# Designing a minibinder against UPF0178 protein PBPRA1738

The target is PBPRA1738, a protein of the UPF0178 family. Its binding site is a helical stretch and the loop that follows it.

Target sequence, possibly a single domain of the protein: MQIWVDADACPNVIKEILFRVANRVGIMVTLVANHHIRVPPSPHIRSTQVLAGFDVADDHIVQQAEPGDLVITADIPLADELITNGVHALNPRGELYTKDTIKQRLQMRDFMETMRSSGVQTGGPPPLNQGDRQNFANKLDTFLVKNFKK

Starting binder, 93 residues long: SKGIEFAEKTQKAADTFIDLLKEELGDGHPEIVETVKNFFKRAMVALKEFALLNATPEGIDKDKLEKKLRQVKPENLIERLALQLFISIAKSQ

Here is the predicted structure of the unmutated complex.
Amino acid sequence: MQIWVDADACPNVIKEILFRVANRVGIMVTLVANHHIRVPPSPHIRSTQVLAGFDVADDHIVQQAEPGDLVITADIPLADELITNGVHALNPRGELYTKDTIKQRLQMRDFMETMRSSGVQTGGPPPLNQGDRQNFANKLDTFLVKNFKK
Amino acid sequence: SKGIEFAEKTQKAADTFIDLLKEELGDGHPEIVETVKNFFKRAMVALKEFALLNATPEGIDKDKLEKKLRQVKPENLIERLALQLFISIAKSQ
């Protein structure tokens, strides 16, 4: 089991948590982006640069991740495809996706998009706060205790 | 019964959507949350009535259910969106 990171949209504070976990637990963490990402020297941390383009990084993750792997992403369509393939997906705010929560999140996104196109101001997503970071760290730790065997 | 089971699953999914809507909107739009919640209550009454009268061992006819749900009359844009959403939630169960 290893961790893949959709790094183009992953907050830096979440990346730092993943780096500490990689070294502490000994799980491989691979950051995937369409640009170079400098990572700490570690046998458990690497980055992969893919070509720029629509969905190129997402397609790479789907192609390389194996059943039982964990992917860090906020991209709902990517998470949906991953769950279909038996790959786990965890949001940077600490939500572990399931088929049910993916479906509900897609319905919510469509609902919100229609409200916005009709002129209702909803604002953007709230910034990550300390509670979100702690929730992510806790959910990741719980997931790894249950699912990772060195 | 299949009708009761279907209604309970749909209620749970609707409640979860309300929780997600509160999360998405934060404190800025309590009126939108309340409008959707109250509309879901009206739609849920119609769904329970249909499911209890029309369930078979094979389950619920989703096309006939949709026809029944469209009789729940939305009175504004938010309720129209809530109706489409509730139908989608119900058909997923």

The target helix presents Q104, R105, Q107, M108, F111, M112 and M115, and the loop includes Q121 and T122. The binder meets them mainly through its helices 1 and 4. All structures and binding effects here come from a prediction model, not from experiments.

Each round makes substitutions in the baseline, the best design so far, and is compared with it.

## Round 1: L77S

Binder L77, in helix 4, only grazes target S118. With serine there, predicted binding is weaker. S77 holds no steady contact with the target, so leucine may supply useful cover at the edge or support its own helix.

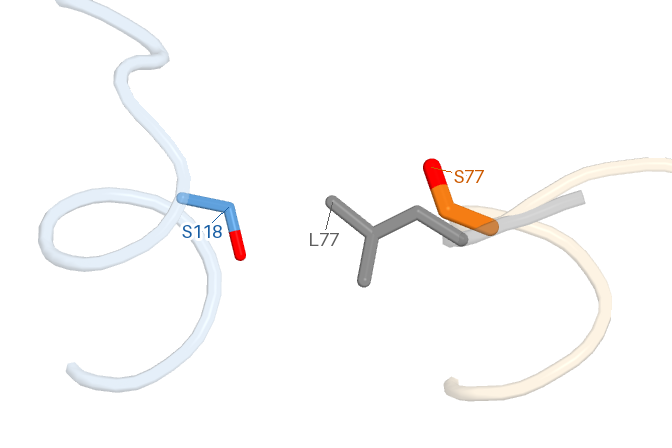
L77S beside target S118, with the old side chain gray, the new one orange and target residues blue. The close-ups each come from a single predicted structure, whose polar contacts are dashed; the text goes by what most predictions agree on, which may be fewer bonds.

## Round 2: I32V

I32, in binder helix 2, rests against target M115. Shortening it to valine is predicted to impair binding. V32 still reaches M115, but probably fills the space less completely.

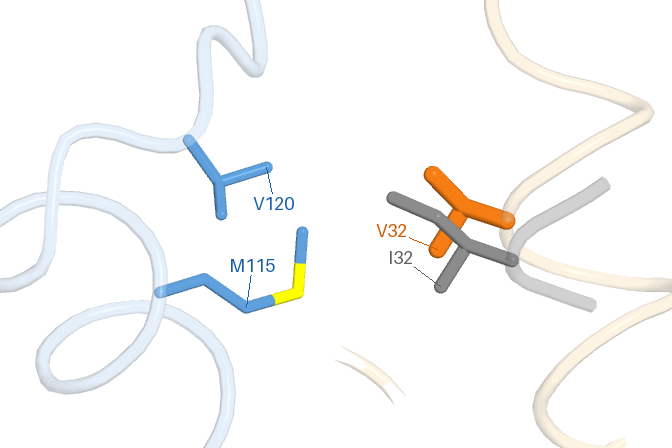
I32V with target M115 and V120.

## Round 3: L21I

L21, in binder helix 1, lies against target M108 and F111. Isoleucine leaves predicted binding essentially unchanged. I21 keeps both partners while neighboring contacts shift, suggesting that a hydrophobic side chain of the same size serves equally well. The baseline keeps leucine.

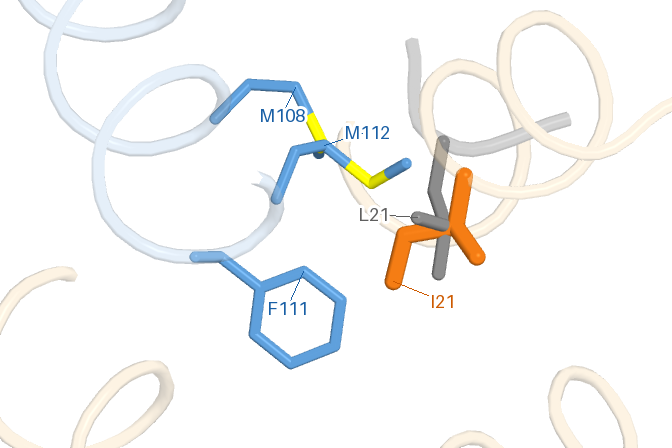
L21I with target M108, F111 and M112.

## Round 4: L25Y+H29F+L81M

Binder L25 touches target M112 and T122, the loop residue H29 hydrogen-bonds to the backbone of target Q121, and L81 sits on target F111, T114 and M115. Computed binding goes down. The model cannot place this variant reliably, and the loss cannot be assigned to one substitution.

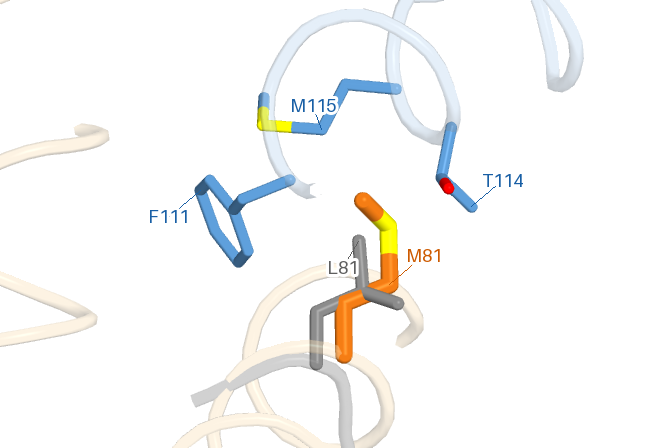
L81M with target F111, T114 and M115.

## Round 5: I89D

Binder I89, in helix 4, brushes target Q107. With aspartate, the design is predicted to bind about as well as before. D89 forms a salt bridge with target K103, but binder L81 loses M115 and S88 loses its hydrogen bond to Q107. These changes may cancel, and isoleucine stays.

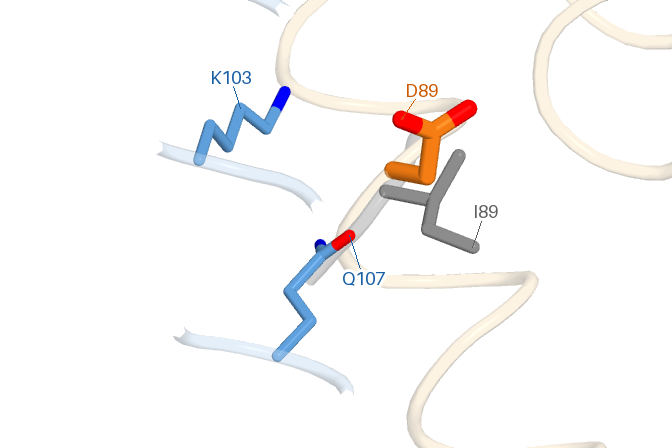
I89D with target K103 and Q107.

## Round 6: L81M

Here the substitution at binder L81, which contacts target F111, T114 and M115, is made alone. Predicted binding holds level. Flexible, nonpolar M81 covers the same residues but is not adopted. This points to L25Y, H29F or the combination as the trouble in round 4.

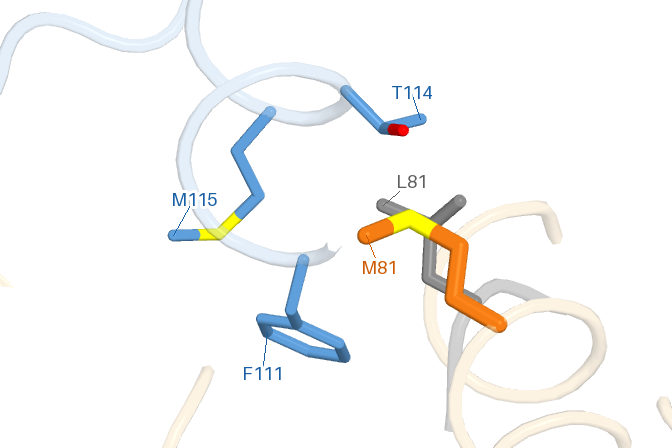
L81M with target F111, T114 and M115.

## Round 7: L25H+H29T+I78F

Binder L25 meets target M112 and T122, H29 bonds to the Q121 backbone, and I78 leans on M115. Predicted binding is sharply reduced, and no dependable pose emerges. Polarity at position 25 or crowding at 78 could contribute, but the effects cannot be separated.

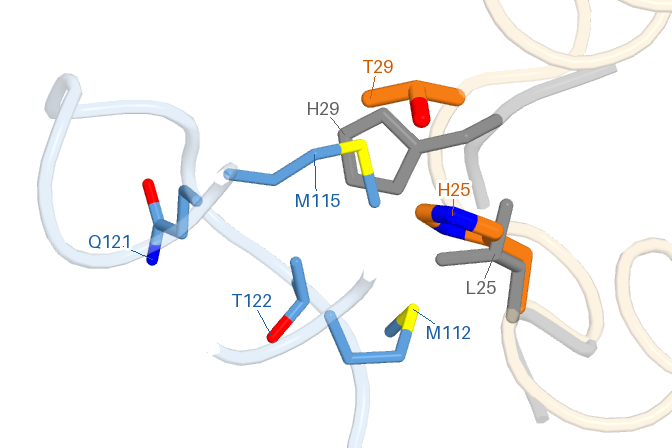
L25H+H29T with target M112, M115, Q121 and T122.

## Round 8: E23R

Binder E23, in helix 1, makes a salt bridge with target R105. Reversing its charge has little effect on computed binding. R23 puts a positive charge near R105, but binder E24 takes over the salt bridge, which may compensate. The baseline keeps E23.

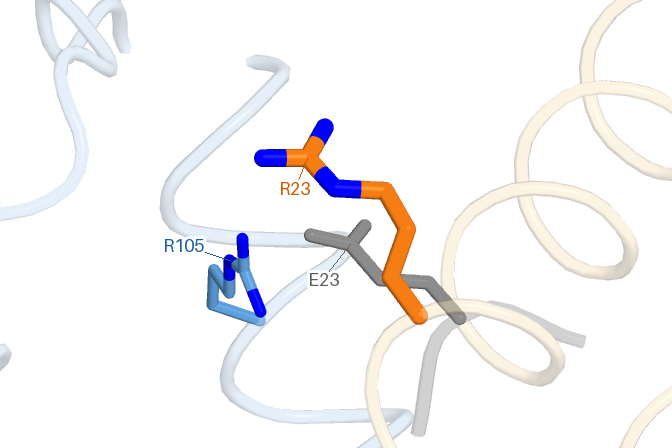
E23R with target R105.

## Round 9: L21P+I78Q+S88N

Binder L21 contacts target M108 and F111, I78 contacts M115, and S88 hydrogen-bonds to Q107. The variant is predicted to bind much worse, and its placement is uncertain. Proline tends to break helices and glutamine makes a nonpolar contact polar, though no substitution is tested separately.

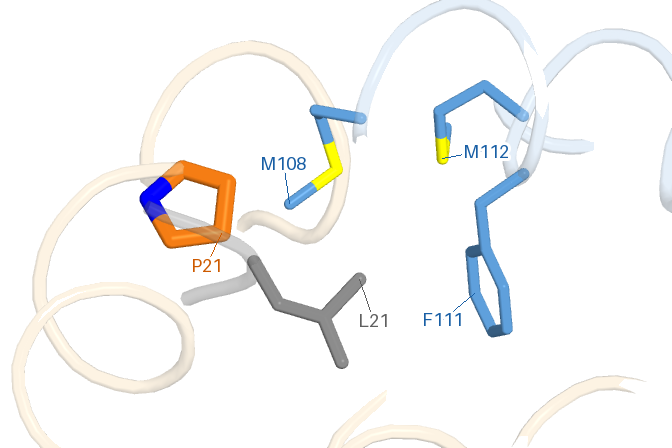
L21P with target M108, F111 and M112, the variant laid onto the earlier design's pose.

## Round 10: L20A+E24D+L81V

Binder L20 lies on target Q104 and R105, E24 on M108 and M112, and L81 on F111, T114 and M115. Together the substitutions are predicted to impair binding. There is no trustworthy pose to inspect, but each shortens a contacting side chain, so lost packing is plausible.

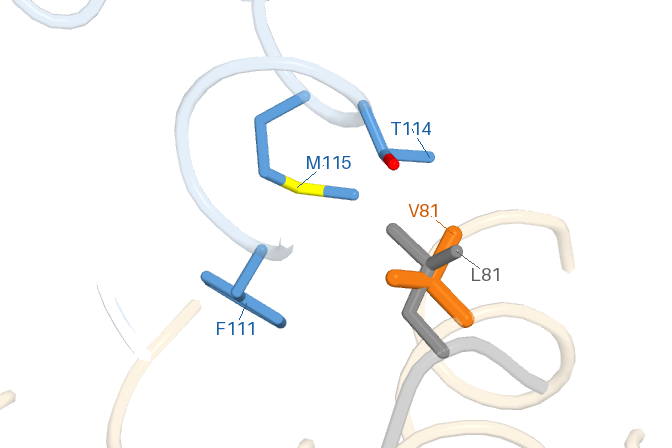
L81V with target F111, T114 and M115.

## Round 11: L21E

Glutamate replaces binder L21, the partner of target M108 and F111. Predicted binding is weaker, and the model settles on no reliable arrangement. A likely reason is the cost of taking a charged group out of water and placing it against nonpolar side chains.

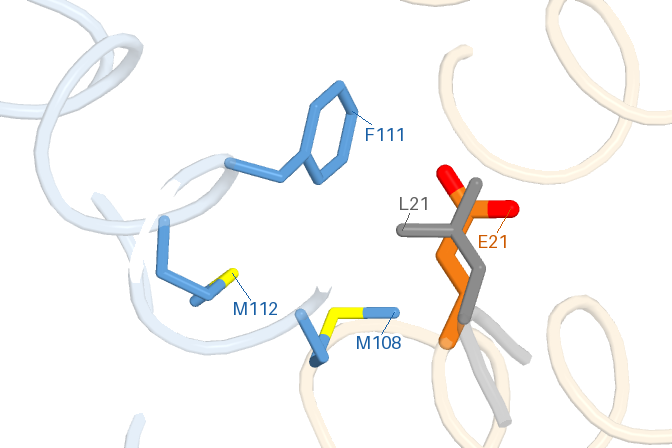
L21E with target M108, F111 and M112.

## Round 12: E23N+A82P+I89V

Binder E23 pairs with target R105, while A82 and I89 lightly touch target F111 and Q107, respectively. Computed binding goes down steeply, leaving the pose unresolved. Positions 23 and 89 have tolerated other substitutions, so a proline disrupting helix 4 is the main suspect, though it is not isolated.

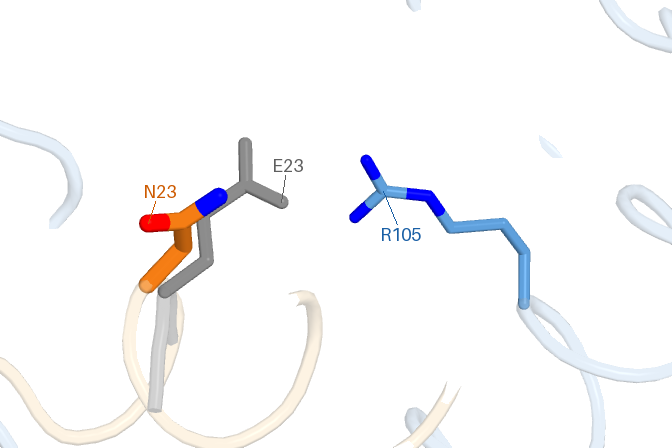
E23N with target R105.

## Round 13: L20Y

Binder L20, in helix 1, rests on target Q104 and R105. Tyrosine is predicted to improve binding. Y20 keeps those contacts, extends to target M108 and E95, and hydrogen-bonds to E95. Its broad ring and hydroxyl seem suited to this partly polar surface. This design becomes the baseline.

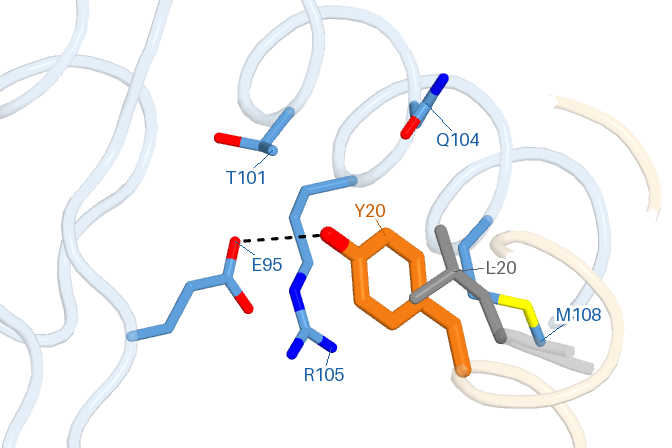
L20Y with target E95, T101, Q104, R105 and M108.

## Round 14: F17Q+H29N+I89R

In the new baseline, binder F17 contacts target M108, H29 bonds to the Q121 backbone and touches T122, and I89 skims Q107. Computed binding goes up.

Q17 retains M108 and hydrogen-bonds to both the backbone and side chain of target Q104. N29 keeps the Q121 bond. R89 forms a salt bridge with target D100, lies against Q104 and hydrogen-bonds to Q107. The added polar contacts may help, but this round cannot apportion credit. All three substitutions carry forward.

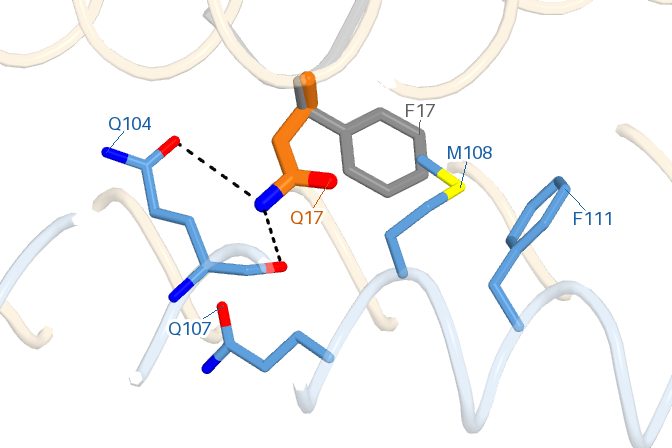
F17Q with target Q104, Q107, M108 and F111.

## Round 15: S88L

Binder S88, in helix 4, hydrogen-bonds to target Q107. With leucine, predicted binding is about the same. L88 packs against Q107 instead, apparently an even trade, and serine stays.

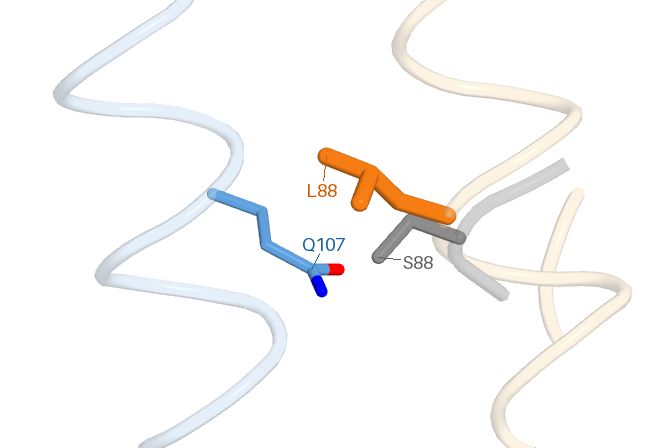
S88L with target Q107.

## Round 16: R89I

This substitution restores the original isoleucine in place of binder R89, which engages target D100, Q104 and Q107. The design is predicted to bind better and becomes the baseline.

I89 makes only a glancing contact with Q107. Elsewhere, binder Q17 switches its side-chain bond from Q104 to Q107, L77 and I78 settle against target S118 and V120, and Y20 loses E95. Removing arginine may let the binder seat better overall. The gain in round 14 therefore seems to come from F17Q, H29N or both.

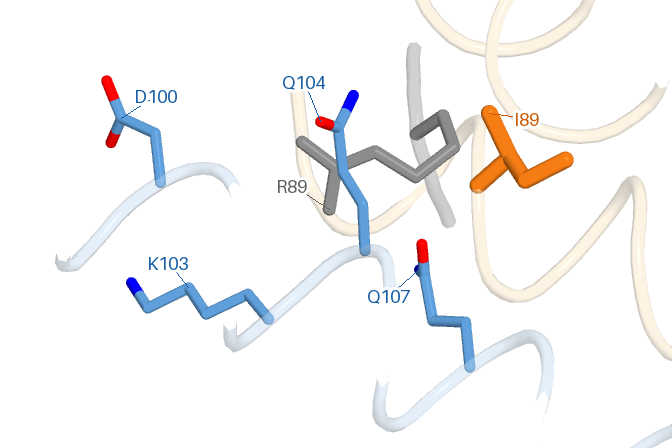
R89I with target D100, K103, Q104 and Q107.

## Round 17: Y20R

Binder Y20 now lies across target Q104, R105 and M108. With arginine, predicted binding is reduced. R20 keeps that packing and adds a salt bridge to target E95 and a hydrogen bond to Q104, but brings positive charge close to R105. Repulsion and loss of the ring may outweigh the new bonds. Tyrosine stays.

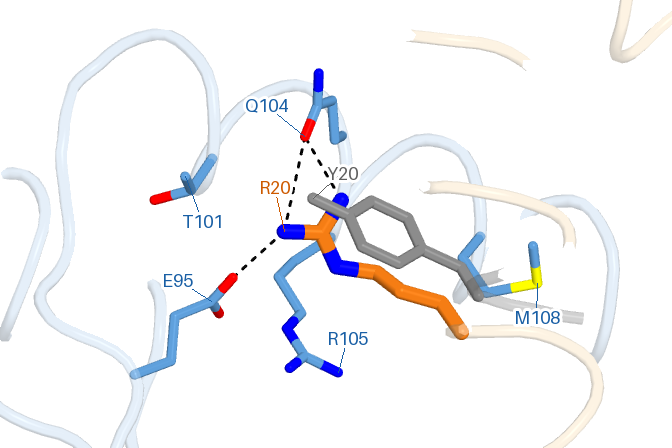
Y20R with target E95, T101, Q104, R105 and M108.

## Round 18: L21Y

Binder L21 still sits against target M108 and F111. Tyrosine makes predicted binding far weaker. Y21 additionally reaches target M112 and M115, but binder I32 and I78 lose M115, and L77 loses S118. The large ring probably wedges its neighbors away from the target.

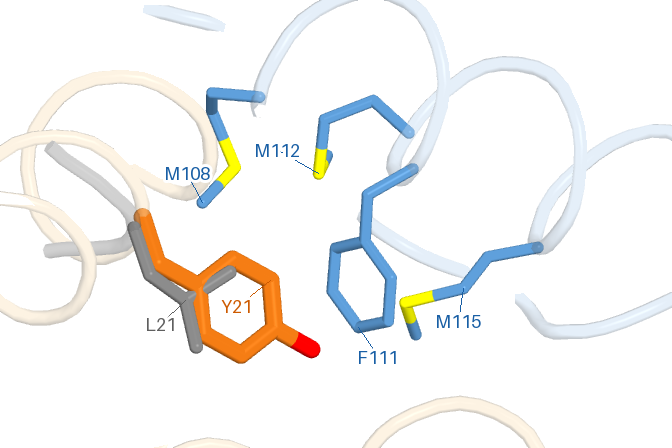
L21Y with target M108, F111, M112 and M115.

## The final design

The best design is the baseline from round 16, carrying F17Q+L20Y+H29N. It is predicted to bind far better than the starting binder, and its interface is modelled with confidence.

Final sequence: SKGIEFAEKTQKAADTQIDYLKEELGDGNPEIVETVKNFFKRAMVALKEFALLNATPEGIDKDKLEKKLRQVKPENLIERLALQLFISIAKSQ

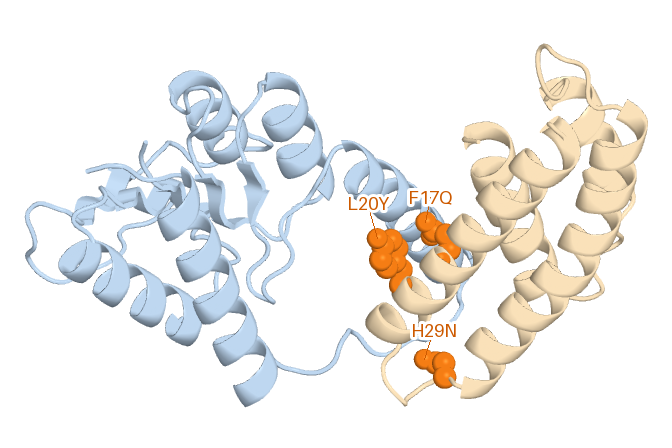
The final complex, with the target pale blue, the binder pale orange and side chains that differ from the start as orange spheres.

## What this target wants from a binder

The predictions favor close nonpolar packing over target M108, F111, M112 and M115, supplied by binder L21, L25, I32, I78, L81 and L85. Size matters: position 21 accepts leucine or isoleucine, 81 accepts leucine or methionine, and 32 prefers isoleucine to valine. At the edge, 77 prefers leucine to serine.

Around target Q104, R105 and Q107, the predictions favor tyrosine at binder position 20 and a hydrogen-bonding glutamine at 17, although the latter's benefit is not separated from that of asparagine at 29. Positions 23 and 88 are more permissive, and salt bridges from 89 bring no predicted advantage over isoleucine.

The changes to avoid are charge or a bulky ring at 21, arginine at 20 or 89, shortened packing residues and, probably, proline within the helices. Extra contacts from one side chain can cost its neighbors theirs, so judge each substitution across the whole interface.